Substitutions in a minibinder against a Flavobacteriaceae lipocalin-like protein

The starting design was an 89-residue minibinder modelled against a lipocalin-like domain-containing protein from Flavobacteriaceae. No affinity was measured here: the structures and binding outcomes are all computed predictions.

Target sequence: MKKKLILVLFIVFACKNEIPEKNLTFLNGYWEIDQVVFADGSSKQYGVNTSVDFIKIENKKGFRKKAQPKLDGTFTASNDTDIIEITDNNGQFLVNFTNNSNSGIVNQRTEVLVTLTENEYTVRNLDGITYYYKRFEPINIQK

Starting binder sequence: NDDDDDDDDDLEELAVMNKLAIRMNFLEYKQKGGDFKALLEFLKNILGEYKIIFKYKDDNGNEKEATFDDLLEIPDPKEAEKIFDRILQ

Here is the predicted structure of the unmutated complex.
């Protein structure tokens, strides 16, 4: 009986979007994938990643690019930029991506912003896949 | 001589990309094996214009700092490798 009552409380709590609009600035910066949870409940945990996402957002608009070094010490030129627009749907933020591929096909997708803190964010796509991101902390460099 | 605020953004991008490059080389070392101290010397040489200060937590949770030279001075390469693994998390 107690375990089933706890489940009900979690369901009620999970239905609320509690991300303040002012916190959207936390999306700025470098992020790495931590975990993906698939619709069937299976998951993939990521360890030490060799690429990250850079996000720049201002006034709910911006972009996301992948940042990845090459083995020769140069950086991969970004061929793809995701254009970001964030919309508010009754207190739930939707992250809308537009990508123009080299084939000329415009790809659009939407992810629900589930959690956002200074160090973590989580999104869920329309297929029910949940992506957990963590803040990427750079090393300390002095000239 | 340069007072341009852009220096902070350039340094952050460099710090991100250097960490990713170090991770990539460490993962290759872990897959292919080799001499860990030689890996550290190689990385120090290719990144050599910059003083890099690694931060990590020791077994007690205390914040620690190390340079490439500090890691190279550790007598047991296995100990140095464990610290490096924590740094790159």
């Amino acid at each position: 009986m107690k375990k089933k009552l706890i489940l009900v409380l979690f369901i009620v709590f999970a239905c609320k979007n509690e991300i303040p609009e002012k916190n959207l600035t936390f999306l700025n910066g470098y992020w790495e994938i931590d975990q993906v949870v698939f619709a069937d409940g299976s998951s993939k945990q990521y360890g030490v990643n060799t690429s990250v996402d850079f996000i720049k957002i201002e006034n709910k608009k911006g972009f996301r690019k992948k940042a990845q070094p090459k083995l020769d010490g140069t950086f991969t030129a970004s061929n793809d930029t995701d254009i970001i627009e964030i919309t508010d749907n009754n207190g739930q933020f939707l992250v809308n991506f537009t990508n123009n591929s080299n084939s000329g096909i415009v790809n659009q997708r939407t992810e629900v912003l589930v959690t956002l803190t200074e160090n973590e964010y989580t999104v869920r796509n329309l297929d029910g896949i949940t992506y957990y991101y963590k803040r990427f902390e750079p090393i300390n460099i002095q000239k | 001589n340069d007072d341009d605020d852009d220096d902070d953004d350039d340094l952050e991008e460099l710090a991100v990309m250097n960490k990713l490059a170090i991770r990539m080389n460490f993962l290759e070392y872990k897959q292919k094996g080799g001499d860990f101290k030689a890996l550290l010397e190689f990385l120090k040489n290719i990144l050599g214009e910059y003083k890099i200060i690694f931060k990590y937590k020791d077994d007690n949770g205390n914040e620690k700092e190390a340079t490439f030279d500090d890691l190279l001075e550790i007598p047991d390469p296995k100990e140095a490798e464990k610290i490096f693994d924590r740094i790159l998390q």

The binder lay against the target mainly through its first helix and first strand. On the helix, V16 met the target's Y30, F136 and P138, L20 sat among T50, S51, V52, P69 and F136, and R23 formed a salt bridge with E32. On the strand, K51 and I53 made backbone hydrogen bonds with the target's Q142 and N140. Each candidate was built from, and compared with, the best design so far, called the template. Substitutions always refer to the binder.

1. L20Q+M24S changed the first helix, where L20 occupied the target patch around V52, P69 and F136, and M24 touched P69 and L71. The variant was predicted to be strongly affinity-lowering, and the template stayed. No reliable bound arrangement emerged. Making both side chains polar probably removed hydrophobic burial, though their effects could not be separated.

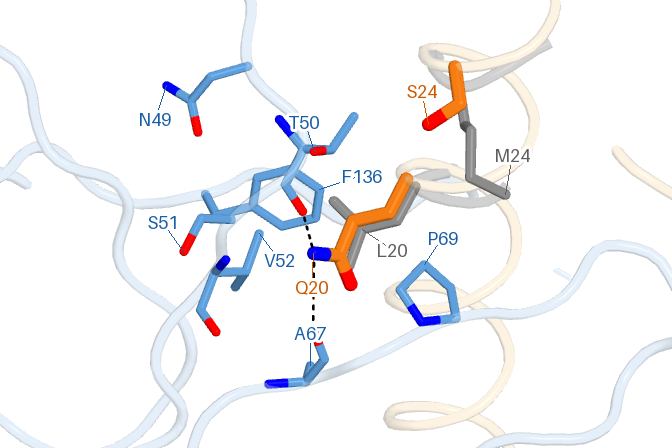
L20Q+M24S near target V52, P69 and F136, with old side chains gray, new ones orange and target residues blue. Only one of the repeated predictions is pictured each time, with dashes for its possible hydrogen bonds; the description keeps to bonds found in a majority of the models.

2. K19R+K51V altered helical K19, which lay against the target's F136, P138 and I139, and strand residue K51, which touched Q142. This was likely a poorer binder than the template and was dropped. Both positions kept their hydrogen bonds to the target backbone, and A15 gained one with I139. However, R19 lost P138 and I139, V51 lost its packing against Q142, and E12 left Y30. Lysine's flexible hydrocarbon stem may have fitted these surfaces better.

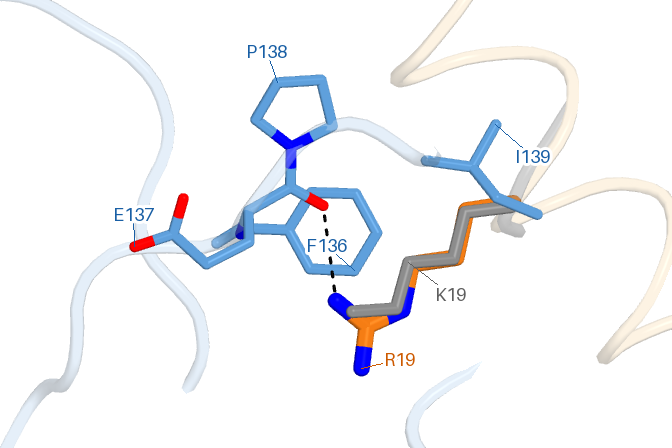
K19R beside target F136, E137, P138 and I139.

3. A15S+M17F+M24D replaced helix residues touching the target's P138, I139 and I141 (A15), F75 (M17), and P69 and L71 (M24). Predicted binding was far weaker, so none was kept. The complex could not be modelled with confidence. Aspartate's charge beside nonpolar residues was one plausible cause, but the added hydroxyl or ring could also have interfered.

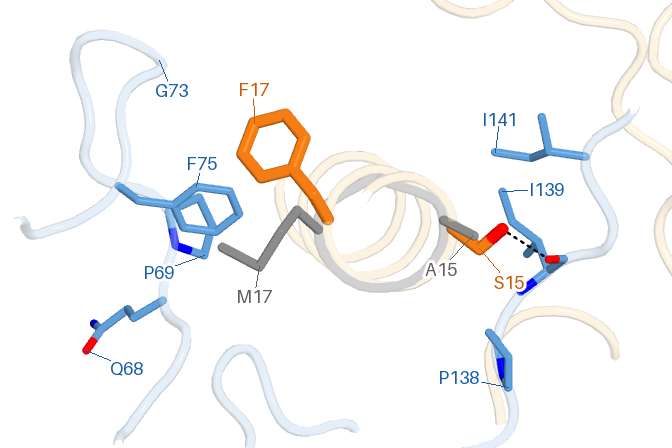
M17F and A15S near target F75, P138, I139 and I141.

4. G48S+E73A changed a loop glycine and a glutamate in the third helix, neither in lasting contact with the target. The pair essentially left predicted binding as it was and was not adopted. The new residues also stayed clear of the target, which probably explained the indifference.

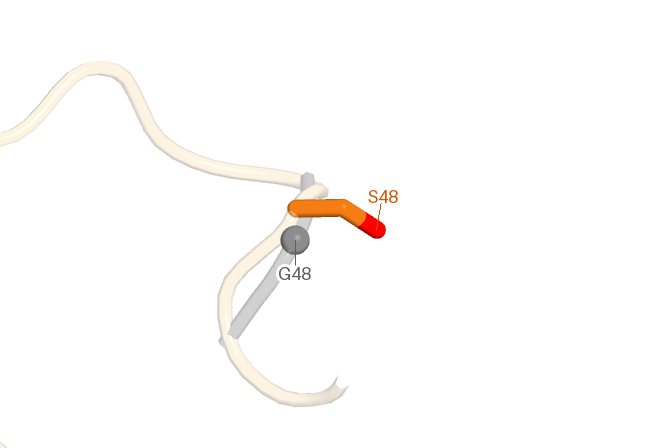
G48S, with no target residue close enough to be drawn.

5. A15G+I53T removed the methyl group resting against the target's P138, I139 and I141, and changed the strand residue paired with N140. The variant was predicted to be affinity-enhancing and became the template. G15 traded its packing for a backbone hydrogen bond with I139, T53 preserved the bond to N140, and K19 lost touch with P138. Glycine may have eased a close backbone approach, although alanine had made the same bond in candidate 2 and threonine could share the credit.

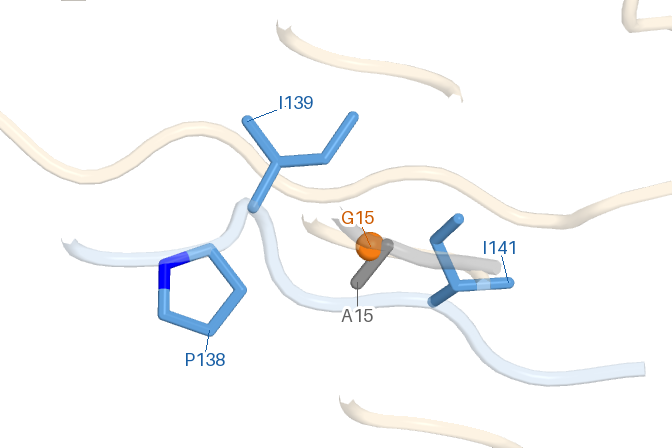
A15G beside target P138, I139 and I141.

6. E12R+L88Q changed peripheral residues: E12 in the first helix grazed the target's Y30 and P138, and L88 in the fourth brushed V48. The result was likely a much poorer binder than the template and was discarded. Yet R12 formed a salt bridge with E137 and rested against P138, while Q88 settled against V48. These contacts did not explain the decline.

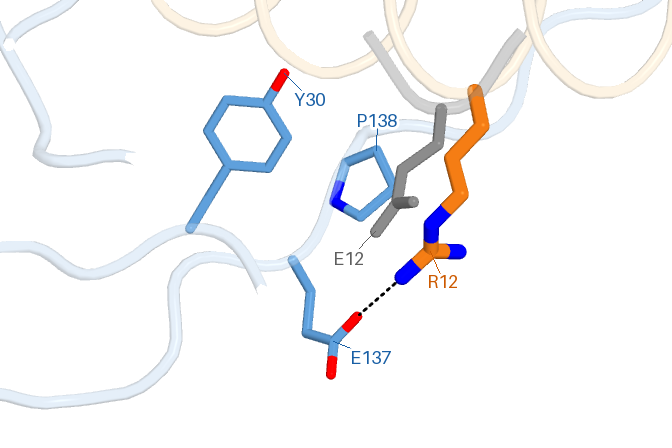
E12R near target Y30, E137 and P138.

7. L14I+E49K altered helical L14, then only lightly touching the target's I141, and loop residue E49, which had no regular partner on the target. Computed binding was about the same, and the template was retained. I14 and the binder's I52 both leaned against I141, while K49 made no lasting contact. Exchanging similar hydrophobic side chains apparently offered little.

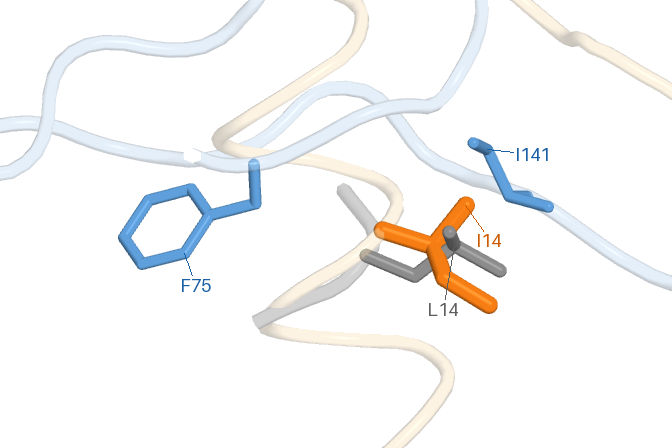
L14I near target F75 and I141.

8. A21P+I52Y+F54T changed helical A21, which skimmed the target's P69, and strand residues I52 and F54, both against I139. The combination sharply reduced predicted binding and was set aside. No dependable placement was found. Proline lacks the backbone hydrogen that a helix needs and may have distorted it, while threonine would have offered I139 less nonpolar surface.

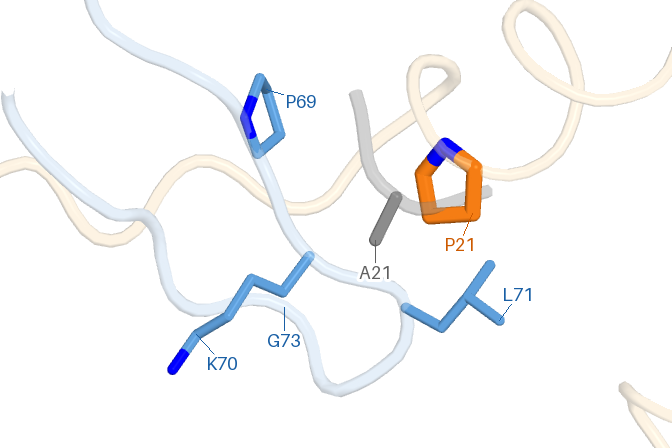
A21P near target P69, K70, L71 and G73.

9. L14W+G15Y+V16L enlarged consecutive helix residues: L14 grazed the target's I141, G15 bonded to the I139 backbone, and V16 met Y30, F136 and P138. The variant was predicted to be severely affinity-lowering and was not kept. Its position on the target was uncertain. Crowding was a likely cause, especially from tyrosine where the backbones had approached closely, but no substitution was isolated.

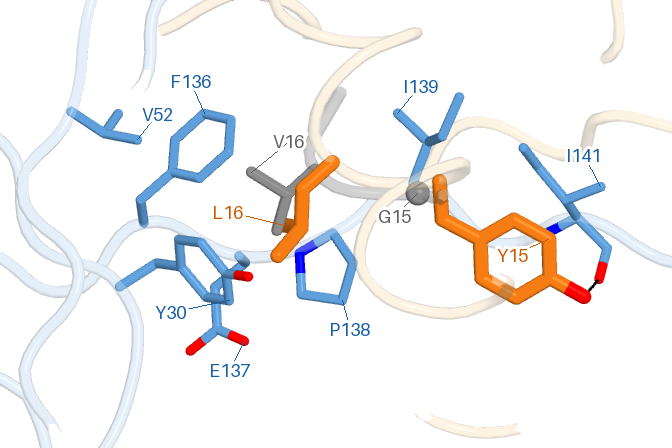
V16L and G15Y near target Y30, F136, P138 and I139.

10. I22F+L47F placed aromatic rings at I22 in the first helix, which just reached the target's I139, and L47 in the second, which made no consistent target contact. This was likely a better binder than the template and replaced it. F22 lay against I139 and F47 reached G73, while the binder's I52 lost I139. The larger rings plausibly filled space at the edge of the interface, though either could have supplied the gain.

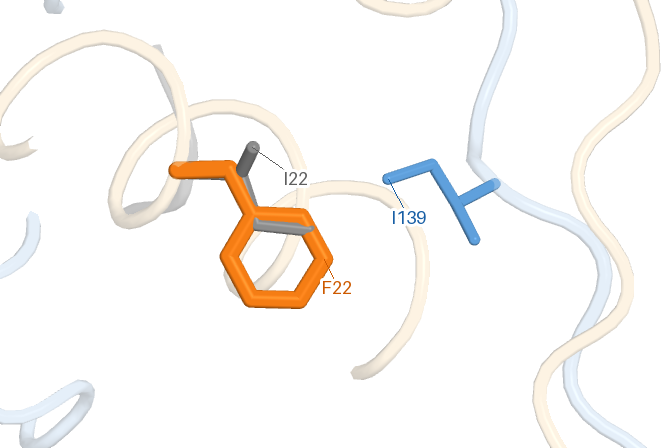
I22F beside target I139.

11. D10E+N18A+F36I changed N18, a helix residue against the target's I141, along with D10 in the first helix and F36 in the second, both off the interface. Predicted binding was stronger, and all three substitutions entered the template. A18 only brushed I139 and I141, but the binder's F47 and I52 now met I141. Removing the polar amide may have let hydrophobic neighbours close around that isoleucine. E10 and I36 stayed off the target, though indirect contributions remained possible.

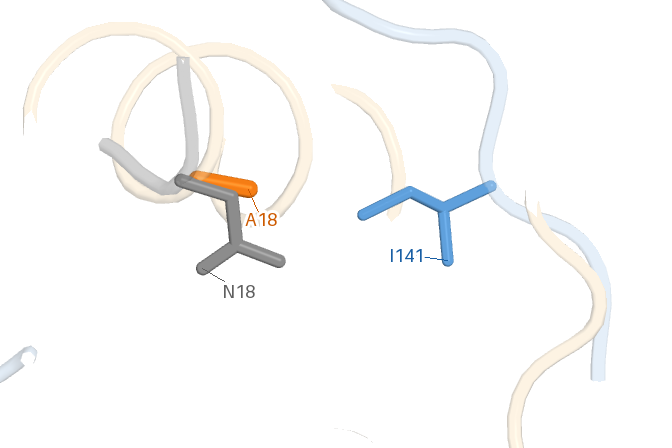
N18A beside target I141.

12. L20W+Q89R replaced L20, still nestled among the target's T50, S51, V52, P69 and F136, and terminal Q89, which grazed V48. The pair greatly reduced predicted binding, leaving the template in place. W20 retained only T50 and P69, and R89 had no stable target partner. Although M17 gained G73, R23 lost its hydrogen bond to N49, and M24 lost T50 and L71. Tryptophan was probably too bulky to seat in leucine's place and shifted the helix.

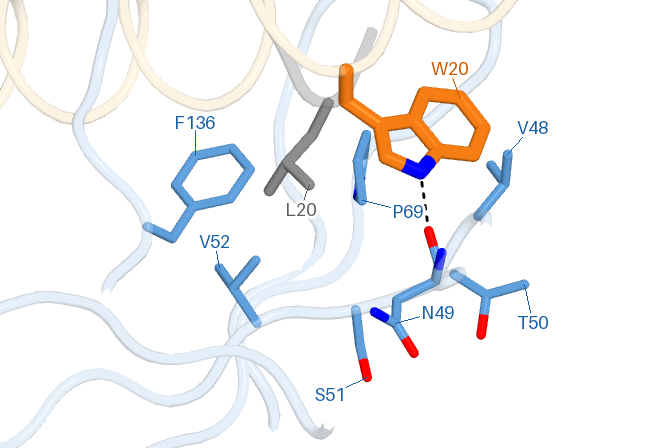
L20W near target T50, V52, P69 and F136.

13. A18L+L20N changed helical A18, in light contact with the target's I139 and I141, and L20 in its patch around V52 and F136. The variant was predicted to be strongly affinity-lowering and was dropped. L18 reached I141, while N20 gave up leucine's packing for a hydrogen bond to Q68. The binder's M17, F47 and Y50 lost F75, I141 and K143, respectively. Together with the glutamine and tryptophan candidates, this suggested that position 20 needed both leucine's size and its nonpolar character.

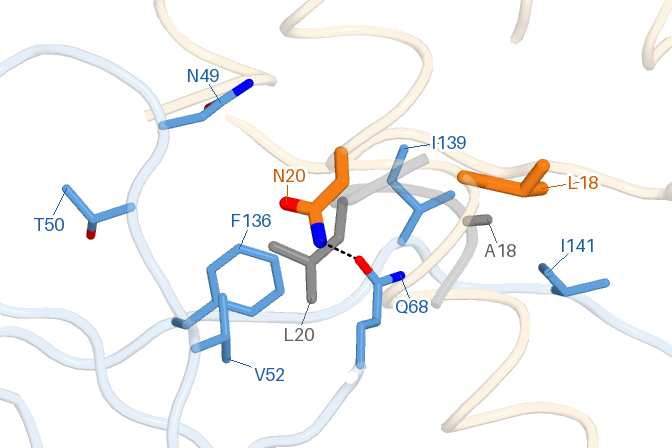
L20N and A18L near target V52, Q68, F136 and I141.

14. E28L+I52F altered helical E28, at the fringe of the target's L71, and strand residue I52, then against I141. This was likely on par with the template and was not carried forward. L28 rested against L71 and F52 spanned I139 and I141, but the binder's F47 lost I141. The gains and the loss may have cancelled.

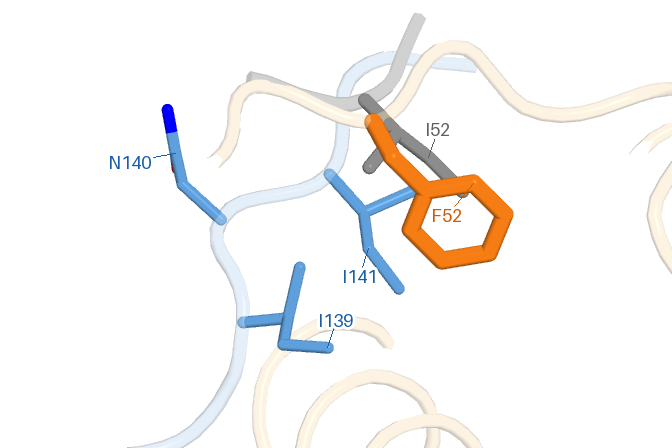
I52F beside target I139, N140 and I141.

15. E12V+M17L changed helix residues E12, which brushed the target's P138, and M17, which lay against F75. Predicted binding was weaker, so the template stood. V12 only skimmed Y30 and A67, while L17 kept F75. The contacts gave no clear reason, although valine generally suits helices less well than glutamate.

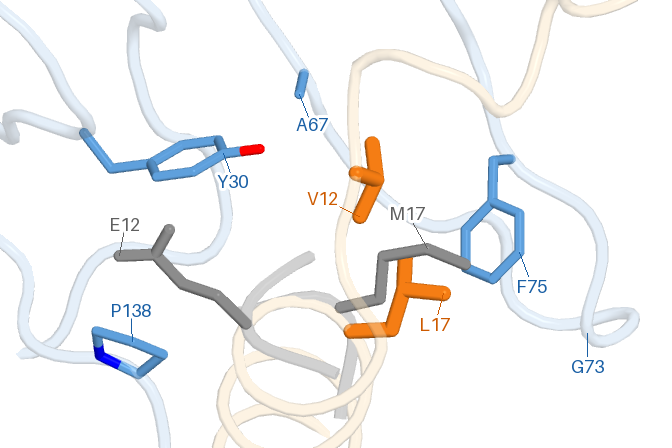
M17L and E12V near target Y30, A67, F75 and P138.

16. M17L+M24Q replaced the helical methionines touching the target's F75 (M17) and T50, P69 and L71 (M24). The pair left predicted binding essentially unchanged and was not adopted. L17 met T74 and F75, the binder's E13 gained F75, and Q24 kept only T50. Position 24 thus seemed to tolerate a long, uncharged polar side chain, at least in this pairing. The result also pointed to E12V as the likelier liability in candidate 15.

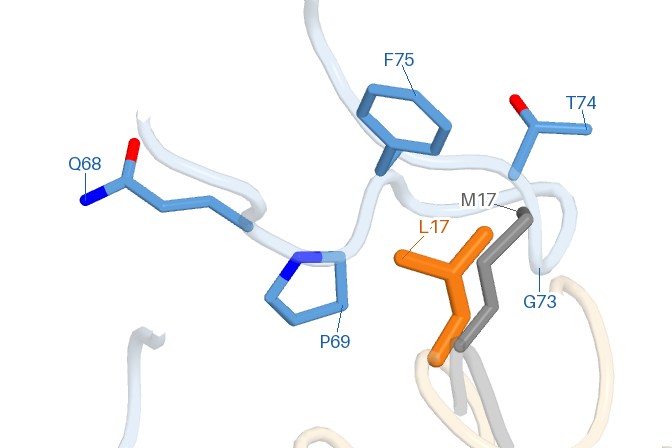
M17L near target T74 and F75.

17. A18P+R23W changed helical A18, which grazed the target's I139 and I141, and R23, which paired with E32, touched V48 and hydrogen-bonded to the N49 backbone. The variant was predicted to be severely affinity-lowering and was discarded. No trustworthy complex was obtained. Proline may have bent the helix, and tryptophan could not have replaced the salt bridge; either might have sufficed.

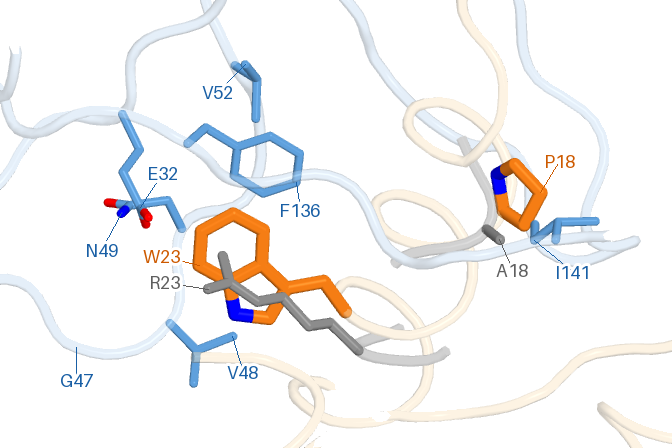
R23W and A18P near target E32, V48, N49 and I141.

The best design overall was candidate 11, carrying D10E+A15G+N18A+I22F+F36I+L47F+I53T. It was predicted to bind far better than the starting design, with a confidently modelled interface that also included a hydrogen bond from the binder's N25 to the backbone of the target's L71.

Final binder sequence: NDDDDDDDDELEELGVMAKLAFRMNFLEYKQKGGDIKALLEFLKNIFGEYKITFKYKDDNGNEKEATFDDLLEIPDPKEAEKIFDRILQ

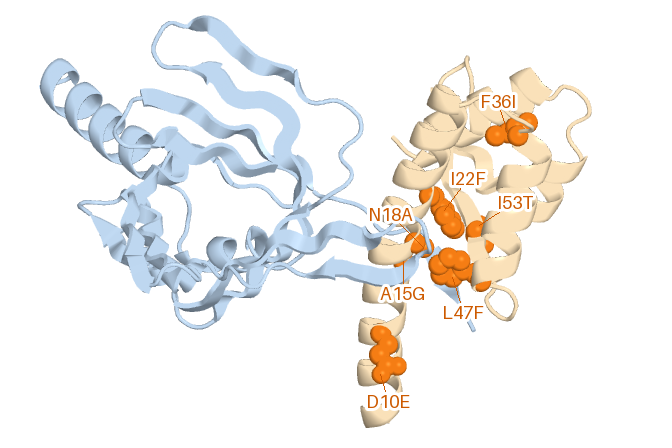
The whole final complex, with the target pale blue, the binder pale orange and side chains that differ from the start as orange spheres.

For this target, the predictions favored an unbroken helix with leucine at binder position 20 against V52, P69 and F136, and nonpolar residues at 16, 17 and 24 covering Y30, F75 and L71. They favored keeping lysine at 19 along F136 and I139, and arginine at 23 opposite E32. Around the target's I139 and I141, the preferred arrangement combined small residues at 15 and 18, phenylalanines at 22 and 47, and hydrophobic residues at 14, 52 and 54. Strand positions 51 and 53 supplied backbone pairing with Q142 and N140.

The predictions argued against polar or oversized residues at 20, bulk at 15, proline within the helix, and replacing the glutamate at 12. Because substitutions came in groups, each of these preferences remained an inference, and an added salt bridge or hydrogen bond did not by itself ensure better predicted binding.